Designing a small binder for a Myxococcaceae response regulator

The target is a response regulator from the Myxococcaceae, and the sequence here may cover just one of its domains. The binder is a helical miniprotein of 64 residues.

Target sequence: MPTRMLIVEDEASLRWALNRYFTLRGYEVICAENIAEALETVSVAKTPFHVVLTDLHFEGRSCEDGLELVKCLKPLMPQLRFILLTASLEEDLRERARTAGVDVALVKPQRLPTLESYIAAFTSPAQLSAPESMPAAS

Starting binder: DEEKRRRVIKMVEKLKGMDEEDMFEEGKKYSKKTLKDILEYVLYSDDPEYMKIADVIVLLFWNQ

Here is the predicted structure of the unmutated complex.
């Protein structure tokens, strides 16, 4: 069964490129443009997602929509893993991301193979039996 | 259409001759439209060498 991932990205070209890249890598990719669409997509899904890849900010807004998405979904789906992408990652944001339930926070830009390695680690049978193996490079 | 395709192919072959660091620096000179045209071409080709170009273009989009 392929890993199901949700990509939440408001910029159309980047959303398209990420979708094609991970699809060619064998992932089942679903995309959303914003927090409302992401919430709807997860709520109607018949097959659970394994990972959500989300930006912190959408549409140039100062709102931290990416963290709000995590806060909404993580309590309902504790097994769902979250990768948060941000332009900068200060200690205050890092702590708020950890508290919200973000599994790893990364500063953009990221190499796609590096991003895939985090996703693979979340869905590996070895990682499922040893959850304290957390990514250190947040 | 065919002329655009030929231009994209020439640009892709130029990029293949570079290492990834040089690709990134060269790609900074291209417009977002040009980068998207190259990306669409390399992703539909299924060529593994073109996937390296795709990775660099995604990095360029993130760096904007």
């Amino acid at each position: 069964m392929p890993t199901r991932m949700l990509i939440v990205e408001d910029e159309a070209s980047l959303r398209w490129a990420l979708n094609r890249y991970f699809t060619l890598r064998g992932y089942e990719v679903i995309c959303a443009e914003n927090i409302a669409e992401a919430l709807e997509t997860v709520s109607v899904a018949k097959t659970p997602f394994h990972v959500v890849l989300t930006d912190l900010h959408f549409e140039g807004r100062s709102c931290e929509d990416g963290l709000e998405l995590v806060k909404c979904l993580k309590p309902l789906m504790p097994q769902l893993r979250f990768i948060l992408l941000t332009a900068s990652l200060e200690e205050d944001l890092r702590e708020r991301a950890r508290t919200a339930g973000v599994d790893v926070a990364l500063v953009k830009p990221q190499r796609l193979p590096t991003l895939e390695s985090y996703i693979a680690a979340f869905t590996s049978p070895a990682q499922l039996s040893a959850p304290e193996s957390m990514p250190a490079a947040s | 259409d065919e002329e655009k395709r030929r231009r994209v192919i020439k640009m892709v072959e130029k990029l293949k001759g570079m290492d990834e660091e040089d690709m990134f620096e060269e790609g900074k000179k291209y417009s977002k439209k040009t980068l998207k045209d190259i990306l669409e071409y390399v992703l539909y080709s299924d060529d593994p060498e073109y996937m390296k170009i795709a990775d660099v273009i995604v990095l360029l989009f993130w760096n904007q």

The site on the target has two parts. One is a helical face running from Ser13 to Leu24, with Glu11 in the loop before it. The other is a loop from Lys108 to Arg111, leading into a helix at Leu112 and Pro113.

All structures and binding outcomes here come from computation, and none has been measured. Each step makes one or more changes to the reference, the best design so far, beginning with the starting binder.

1. Q: What does leucine in place of Asn63, near the end of the binder's fourth helix, do? A: It comes out about level in the prediction. Asparagine only grazes the target's Pro109, while leucine rests against the ring. The added nonpolar contact brings no clear gain here, and Asn63 stays.

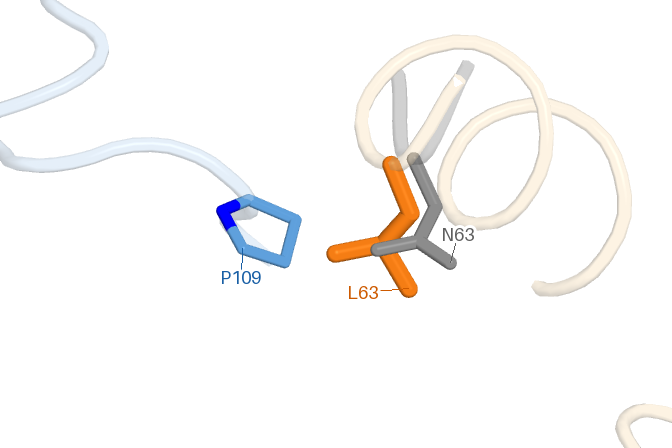
Leucine in place of Asn63 beside Pro109, with the old side chain gray, the new one orange and the target's residues blue. In every panel, a dashed line is a polar contact in that particular model; some don't hold up in repeat predictions, and the text doesn't count them.

2. Q: How does glutamate in place of Asp55, in the same helix, fare? A: The prediction is a tie, so the reference stands. Aspartate lies against the target's Leu112 and hydrogen-bonds to its backbone. The longer glutamate bonds to the target's Tyr21 instead, touching that ring, Leu112 and Pro113, while the binder's Asp46 gains a salt bridge to Arg20. The trade appears to be even.

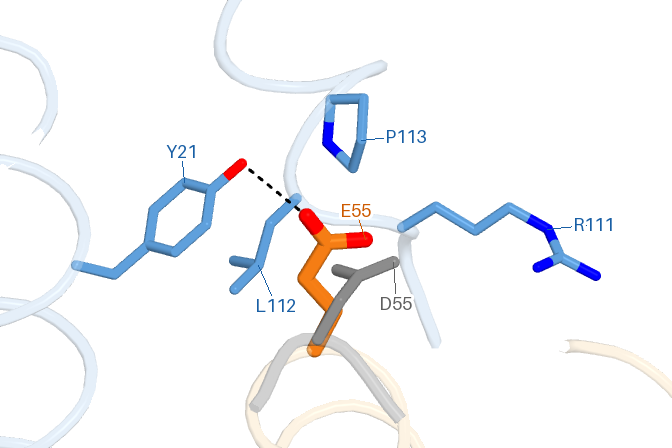
Glutamate in place of Asp55, with the target's Tyr21, Arg111, Leu112 and Pro113.

3. Q: What about asparagine in place of Val58, one turn further along? A: The design falls far behind in the prediction and is dropped. Valine sits against the target's Leu112, whereas the variant cannot be placed on the target with confidence. A polar amide probably pays for shedding water beside this greasy surface.

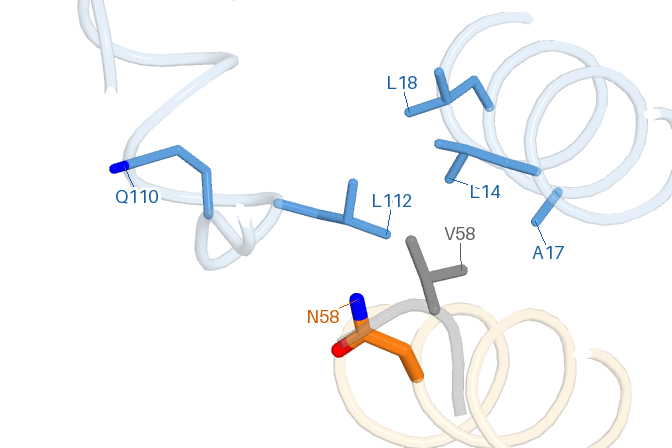
Asparagine in place of Val58, with the target's Leu14, Ala17, Leu18 and Leu112.

4. Q: What happens with glutamine in place of Leu39, methionine in place of Leu43, lysine in place of Asp46 and phenylalanine in place of Asp55? A: Together they come out far behind in the prediction, and none is kept. In the reference, both third-helix leucines lie on the target's Trp16, with Leu39 also reaching Ala17 and Leu43 reaching Arg20. Asp55 bonds to the Leu112 backbone, and the loop residue Asp46 has no steady partner. The variant has no reliable bound structure. Disturbing that nonpolar cover may be costly, but no single change can be blamed.

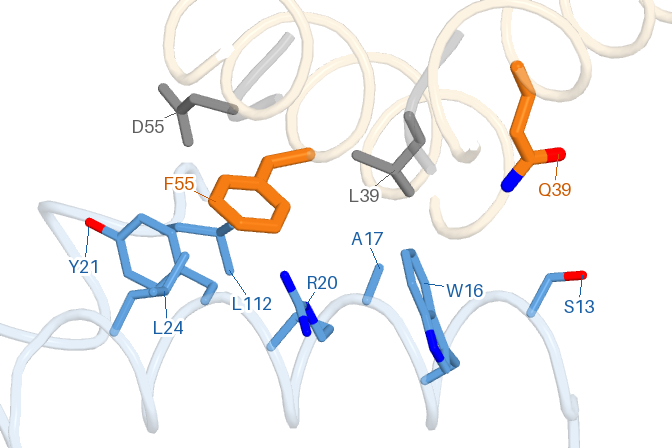
Phenylalanine in place of Asp55 and glutamine in place of Leu39, with the target's Trp16, Ala17, Tyr21 and Leu112.

5. Q: And methionine in place of Glu40, glutamine in place of Tyr44, glutamate in place of Leu59 and isoleucine in place of Trp62? A: This set lands behind in the prediction, leaving the reference as it is. Glu40 and Tyr44 touch the target's Trp16, Leu59 covers Pro109 through Arg111, and Trp62 reaches between that loop and the target's Leu14, Leu18, Leu85 and Leu115. Both parts of the interface are altered at once, and the variant's placement is too uncertain to show which matters.

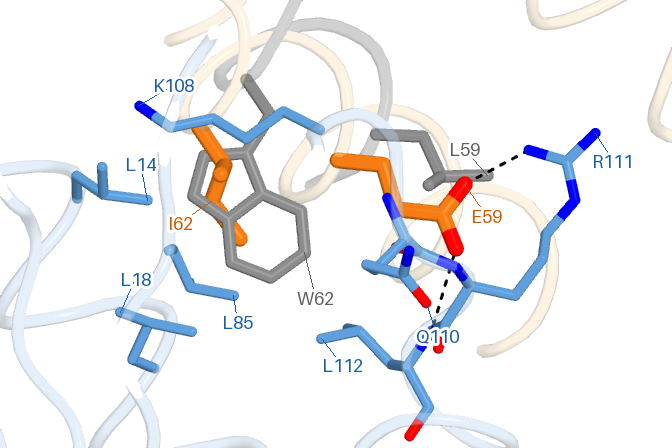
Isoleucine in place of Trp62 and glutamate in place of Leu59, with the target's Leu14, Leu18, Leu85, Gln110 and Arg111.

6. Q: How does glutamate in place of Tyr44, in the third helix, do alone? A: It comes out ahead in the prediction and becomes the reference. Tyrosine leans on the target's Trp16, while glutamate leaves that ring and just brushes Arg20. The binder's Met51 also picks up the target's Arg25. A negative charge near arginine plausibly helps, though so light a contact does not fully explain the gain.

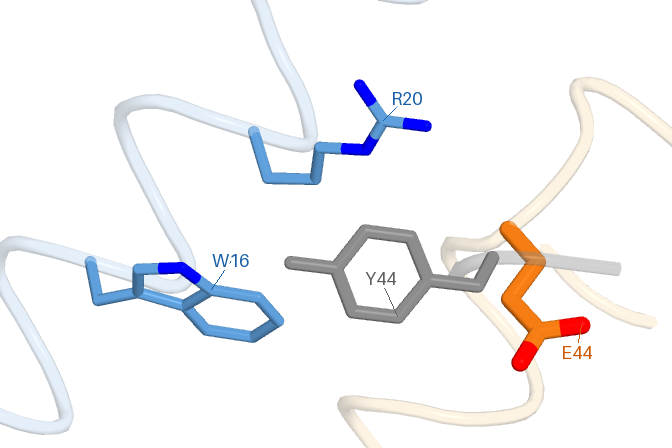
Glutamate in place of Tyr44, with the target's Trp16 and Arg20.

7. Q: What comes of methionine in place of Glu20, arginine in place of Lys32, tryptophan in place of Asp46 and isoleucine in place of Asn63? A: The prediction puts the combination behind, and it is set aside. Arg32 gains a salt bridge to the target's Glu11, and Trp46 and Ile63 turn glancing contacts with Leu24 and Pro109 into firm ones. However, the second helix loses its salt bridge from Glu20 to the target's Arg111, and Met51, Asp55 and Trp62 slip off Arg25, Pro113 and Leu18, respectively. The losses may outweigh the gains, though the changes cannot be judged separately.

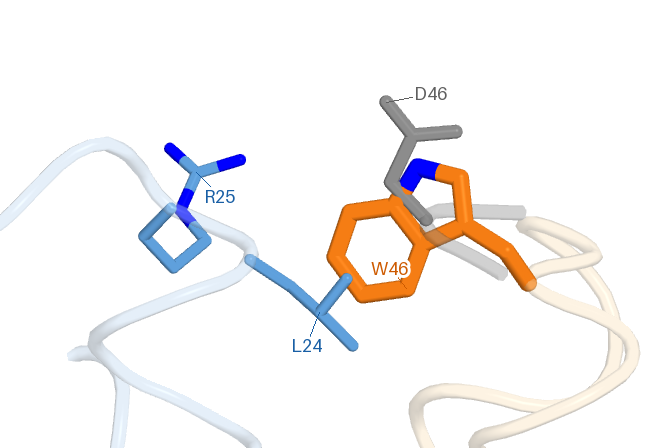
Tryptophan in place of Asp46, with the target's Leu24 and Arg25.

8. Q: What does glutamine in place of Trp62, in the fourth helix, do? A: Neither design leads in the prediction, so tryptophan stays. Glutamine gives up much of the ring's reach among the target's leucines, but keeps Leu14 and Pro109 and hydrogen-bonds to the Gln110 backbone. Elsewhere, the binder's Lys32 pairs with Glu11, and Lys36 and Leu39 settle on Trp16, while Leu43 and Met51 lose some contacts. The new interactions seem to offset the lost bulk.

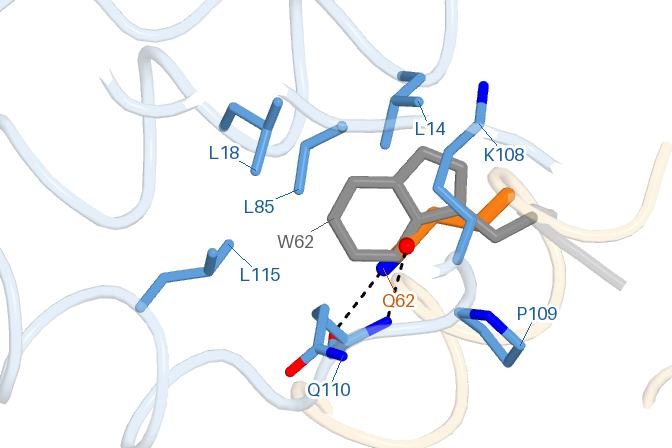
Glutamine in place of Trp62, with the target's Leu14, Leu18, Leu85, Pro109 and Gln110.

9. Q: What about glutamine in place of Trp62 along with glutamate in place of Asp22, methionine in place of Leu59 and alanine in place of Asn63? A: This group moves ahead in the prediction, and all four changes enter the reference. Gln62 again bonds to the target's Gln110 backbone, and lies against Leu14 and Lys108 through Gln110. Met59 covers Pro109 and Arg111 as leucine did, while Glu22 and Ala63 have no lasting target contact. The binder again gains the Glu11 salt bridge and the Lys36 and Leu39 contacts with Trp16, as Leu43 and Met51 lose some of theirs. Since glutamine alone ties, its companions presumably contribute, but which one is unclear.

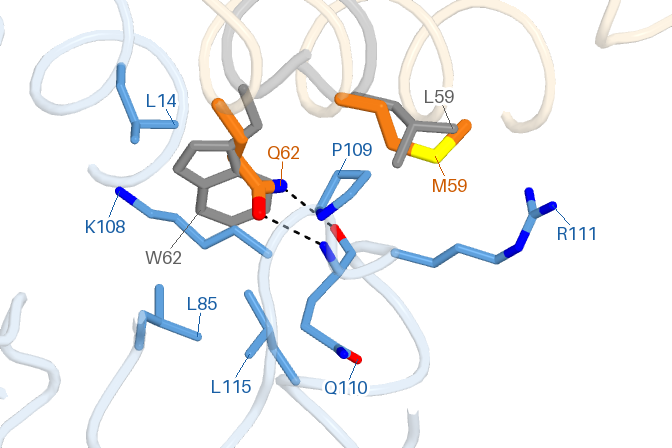
Glutamine in place of Trp62 and methionine in place of Leu59, with the target's Leu14 and Lys108 through Arg111.

10. Q: How does lysine in place of Val58 fare? A: It trails far behind in the prediction, and valine stays. Lysine keeps the target's Leu112, adds Leu14 and bonds to the Gln110 backbone, but the binder's Gln62 loses its own bond there and its contacts with Lys108 and Gln110. Lysine seems to displace its neighbour while putting a charge among leucines. Taken with asparagine's result, this suggests a need for a compact, nonpolar side chain.

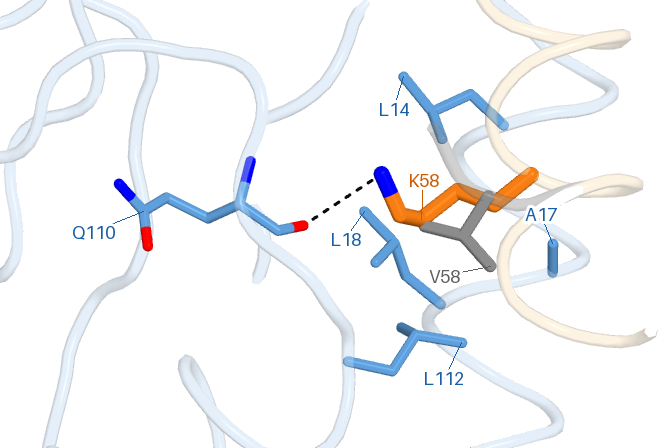
Lysine in place of Val58, with the target's Leu14, Gln110 and Leu112.

11. Q: And isoleucine in place of Asp55? A: The two finish about even in the prediction, and aspartate remains. Isoleucine cannot make the hydrogen bond to the target's Leu112 backbone, but it nestles against Arg111 and Pro113. As with glutamate, other contacts appear able to replace that bond.

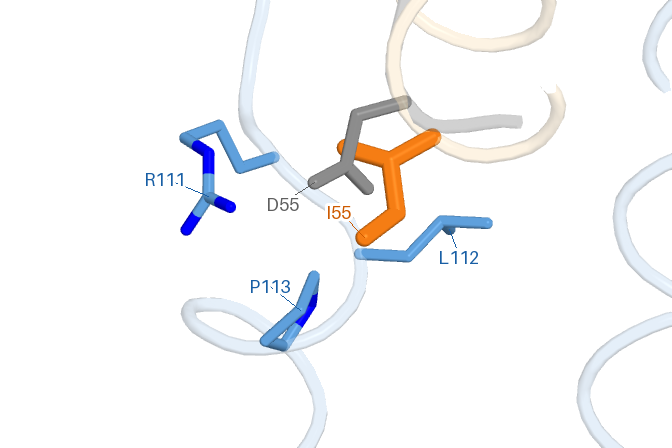
Isoleucine in place of Asp55, with the target's Arg111, Leu112 and Pro113.

12. Q: What happens with leucine in place of Lys36, aspartate in place of Glu40, valine in place of Asp55 and phenylalanine in place of Met59? A: The result is far behind in the prediction, and the set is discarded. In the reference, Lys36 and Glu40 flank the target's Trp16, Asp55 bonds to Leu112, and Met59 lies across Pro109 and Arg111. No trustworthy arrangement emerges for the variant. A shorter acid or a rigid ring might fit poorly, but the cause is unresolved.

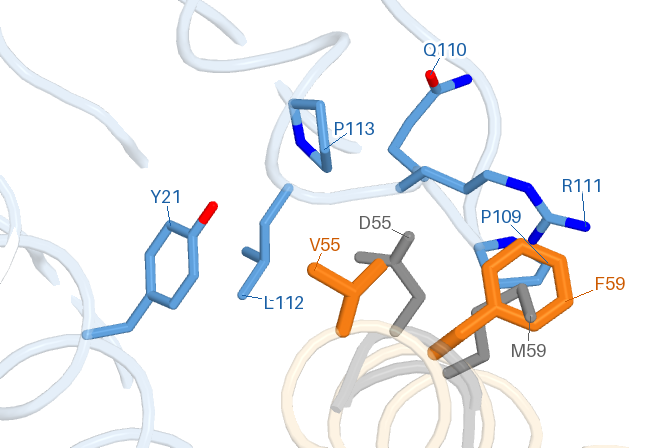
Phenylalanine in place of Met59 and valine in place of Asp55, with the target's Pro109 through Pro113.

13. Q: What does leucine in place of Ala63 do? A: It pulls ahead in the prediction and is carried into the reference. Alanine has no steady hold on the target, while leucine reaches the nonpolar ring of Pro109. Leucine only ties with asparagine in step 1, so its value may depend on the residue it replaces or on its new neighbours, Met59 and Gln62.

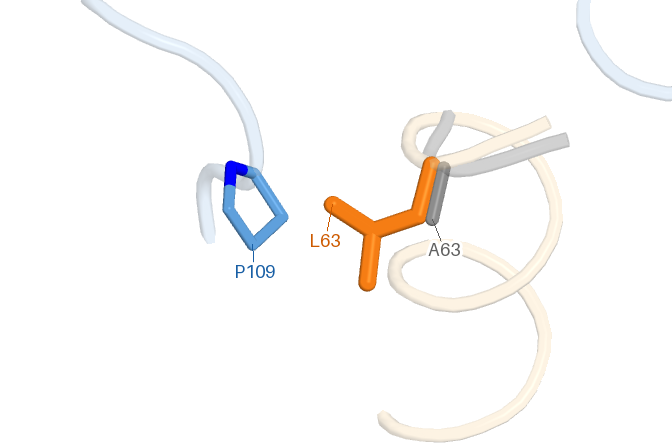
Leucine in place of Ala63, with the target's Pro109.

14. Q: How about valine in place of Met51, earlier in the fourth helix? A: Valine comes out behind in the prediction and is not kept. Methionine stretches to the target's Tyr21 and Leu112, whereas valine holds neither. It is probably too short to span the gap.

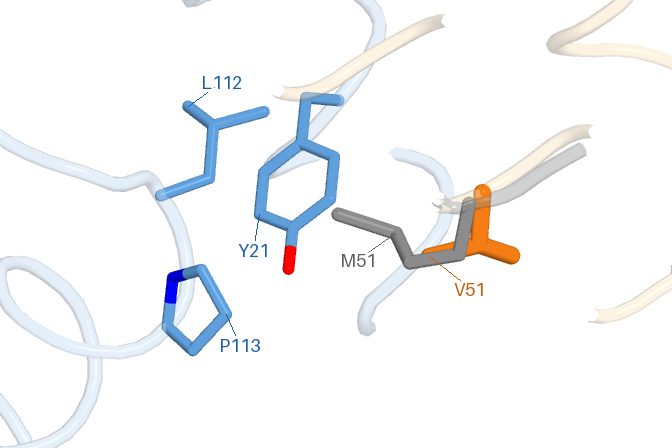
Valine in place of Met51, with the target's Tyr21, Leu112 and Pro113.

15. Q: What comes of histidine in place of Met59? A: The prediction places it behind, so methionine stays. Both touch the target's Pro109 and Arg111, and the binder's Met51 even gains Leu24, so the contacts do not explain the drop. A flexible, nonpolar chain may suit this loop better than a polar ring.

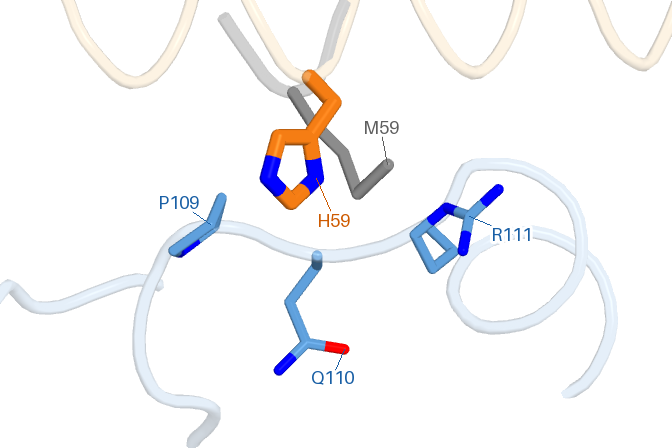
Histidine in place of Met59, with the target's Pro109, Gln110 and Arg111.

16. Q: And phenylalanine in place of Leu63? A: It slips behind in the prediction, and leucine remains. Either side chain rests on the target's Pro109, so the partner alone does not account for the difference. The larger, flat ring may fit less comfortably.

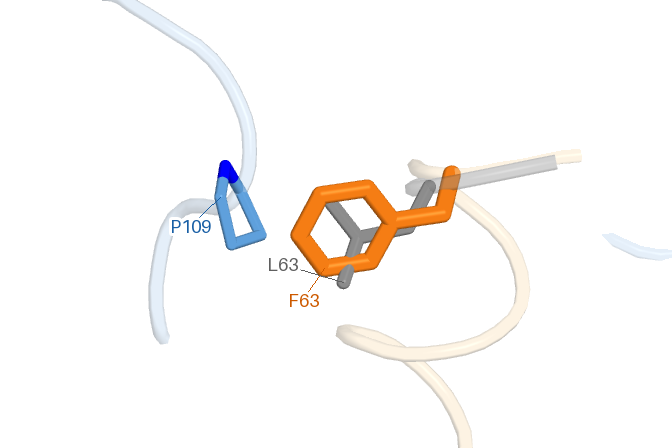
Phenylalanine in place of Leu63, with the target's Pro109.

17. Q: What does glutamate in place of Lys36, in the third helix, do? A: The charge reversal comes out ahead in the prediction, giving a new reference. Lysine lies along the target's Trp16. Glutamate keeps that contact and also meets Ser13, hydrogen-bonding to it. Engaging both residues is a plausible source of the gain.

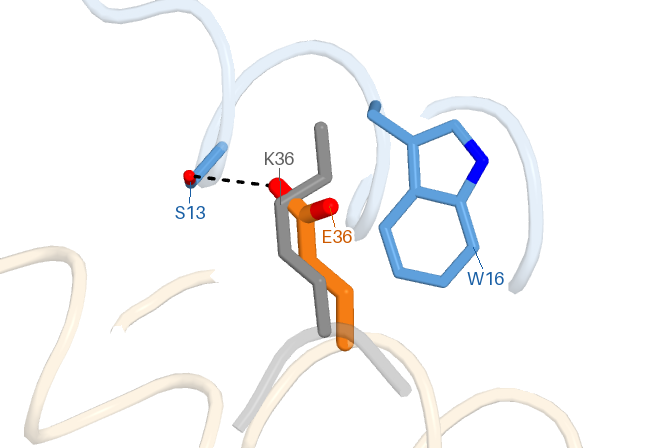
Glutamate in place of Lys36, with the target's Ser13 and Trp16.

18. Q: How does methionine in place of Phe61, in the fourth helix, fare? A: It ends up behind in the prediction, so phenylalanine stays. The target partners are the same for both: Ser13, Leu14 and Ala17. They leave the loss unexplained, though a broad, rigid ring may cover this patch more fully.

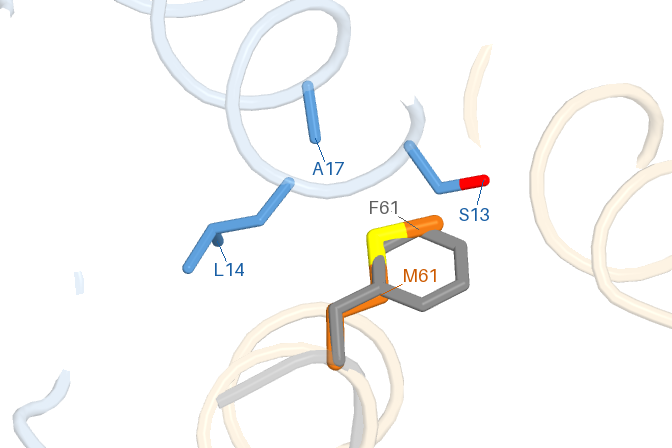
Methionine in place of Phe61, with the target's Ser13, Leu14 and Ala17.

19. Q: What about methionine in place of Glu36? A: The prediction shows a draw, and glutamate is retained. Methionine touches the target's Ser13 and Trp16 without the hydrogen bond. Meanwhile, the binder's Met51 gains Leu112 and Pro113, and Leu43 loses Leu24. Covering Ser13, or simply removing lysine's positive charge, may therefore matter more than the bond.

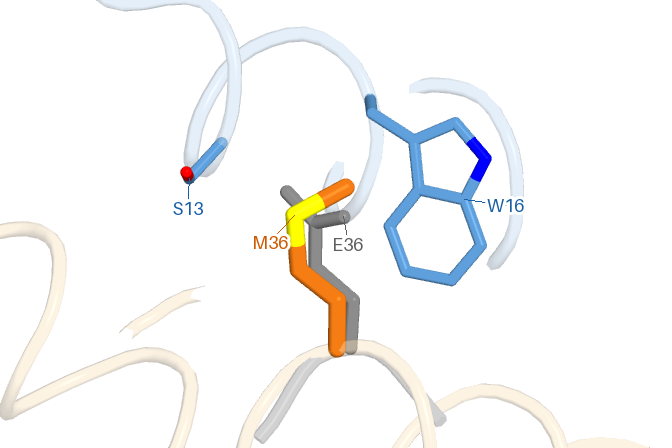
Methionine in place of Glu36, with the target's Ser13 and Trp16.

The best design overall is the reference from step 17, which comes out far ahead of the start in the prediction, with a confidently modelled interface. It carries Glu22, Glu36, Glu44, Met59, Gln62 and Leu63.

Final binder: DEEKRRRVIKMVEKLKGMDEEEMFEEGKKYSKKTLEDILEYVLESDDPEYMKIADVIVMLFQLQ

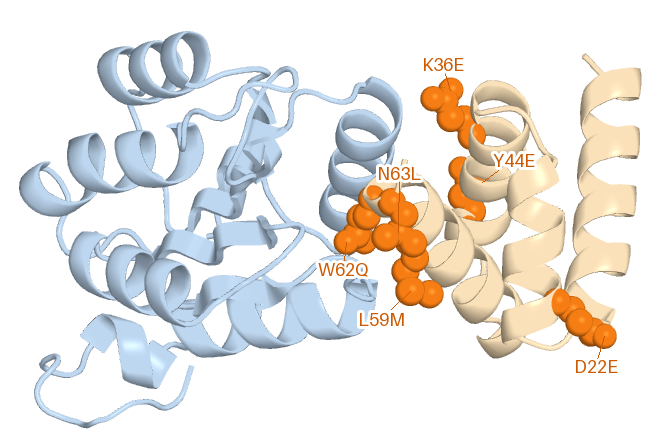
The whole final complex, with the target pale blue, the binder pale orange and the side chains that differ from the start as orange spheres.

What does this target want from a binder? The predictions favor a nonpolar centre supplied by the third and fourth helices. The binder's compact Val58 meets Leu112, aromatic Phe61 covers Ser13, Leu14 and Ala17, and the long Met51 reaches Tyr21. Met59 and Leu63 lie on Pro109. Leu39 and Leu43 cover the target's helical face, although neither is tested alone.

Around that centre, the predictions favor glutamate at binder position 44, which forms a salt bridge with the target's Arg20 in the final model, and glutamate or methionine at 36, beside Ser13 and Trp16. The model also pairs the binder's Glu20 and Asp55 with Arg111, and Lys32 with Glu11. Gln62 bonds to the Gln110 backbone, though tryptophan does about as well in a direct comparison, and position 55 tolerates glutamate or isoleucine.

Above all, the predictions argue against polar or charged side chains at binder position 58. They also disfavor shortening Met51 to valine, and putting histidine at 59, methionine at 61 or phenylalanine at 63.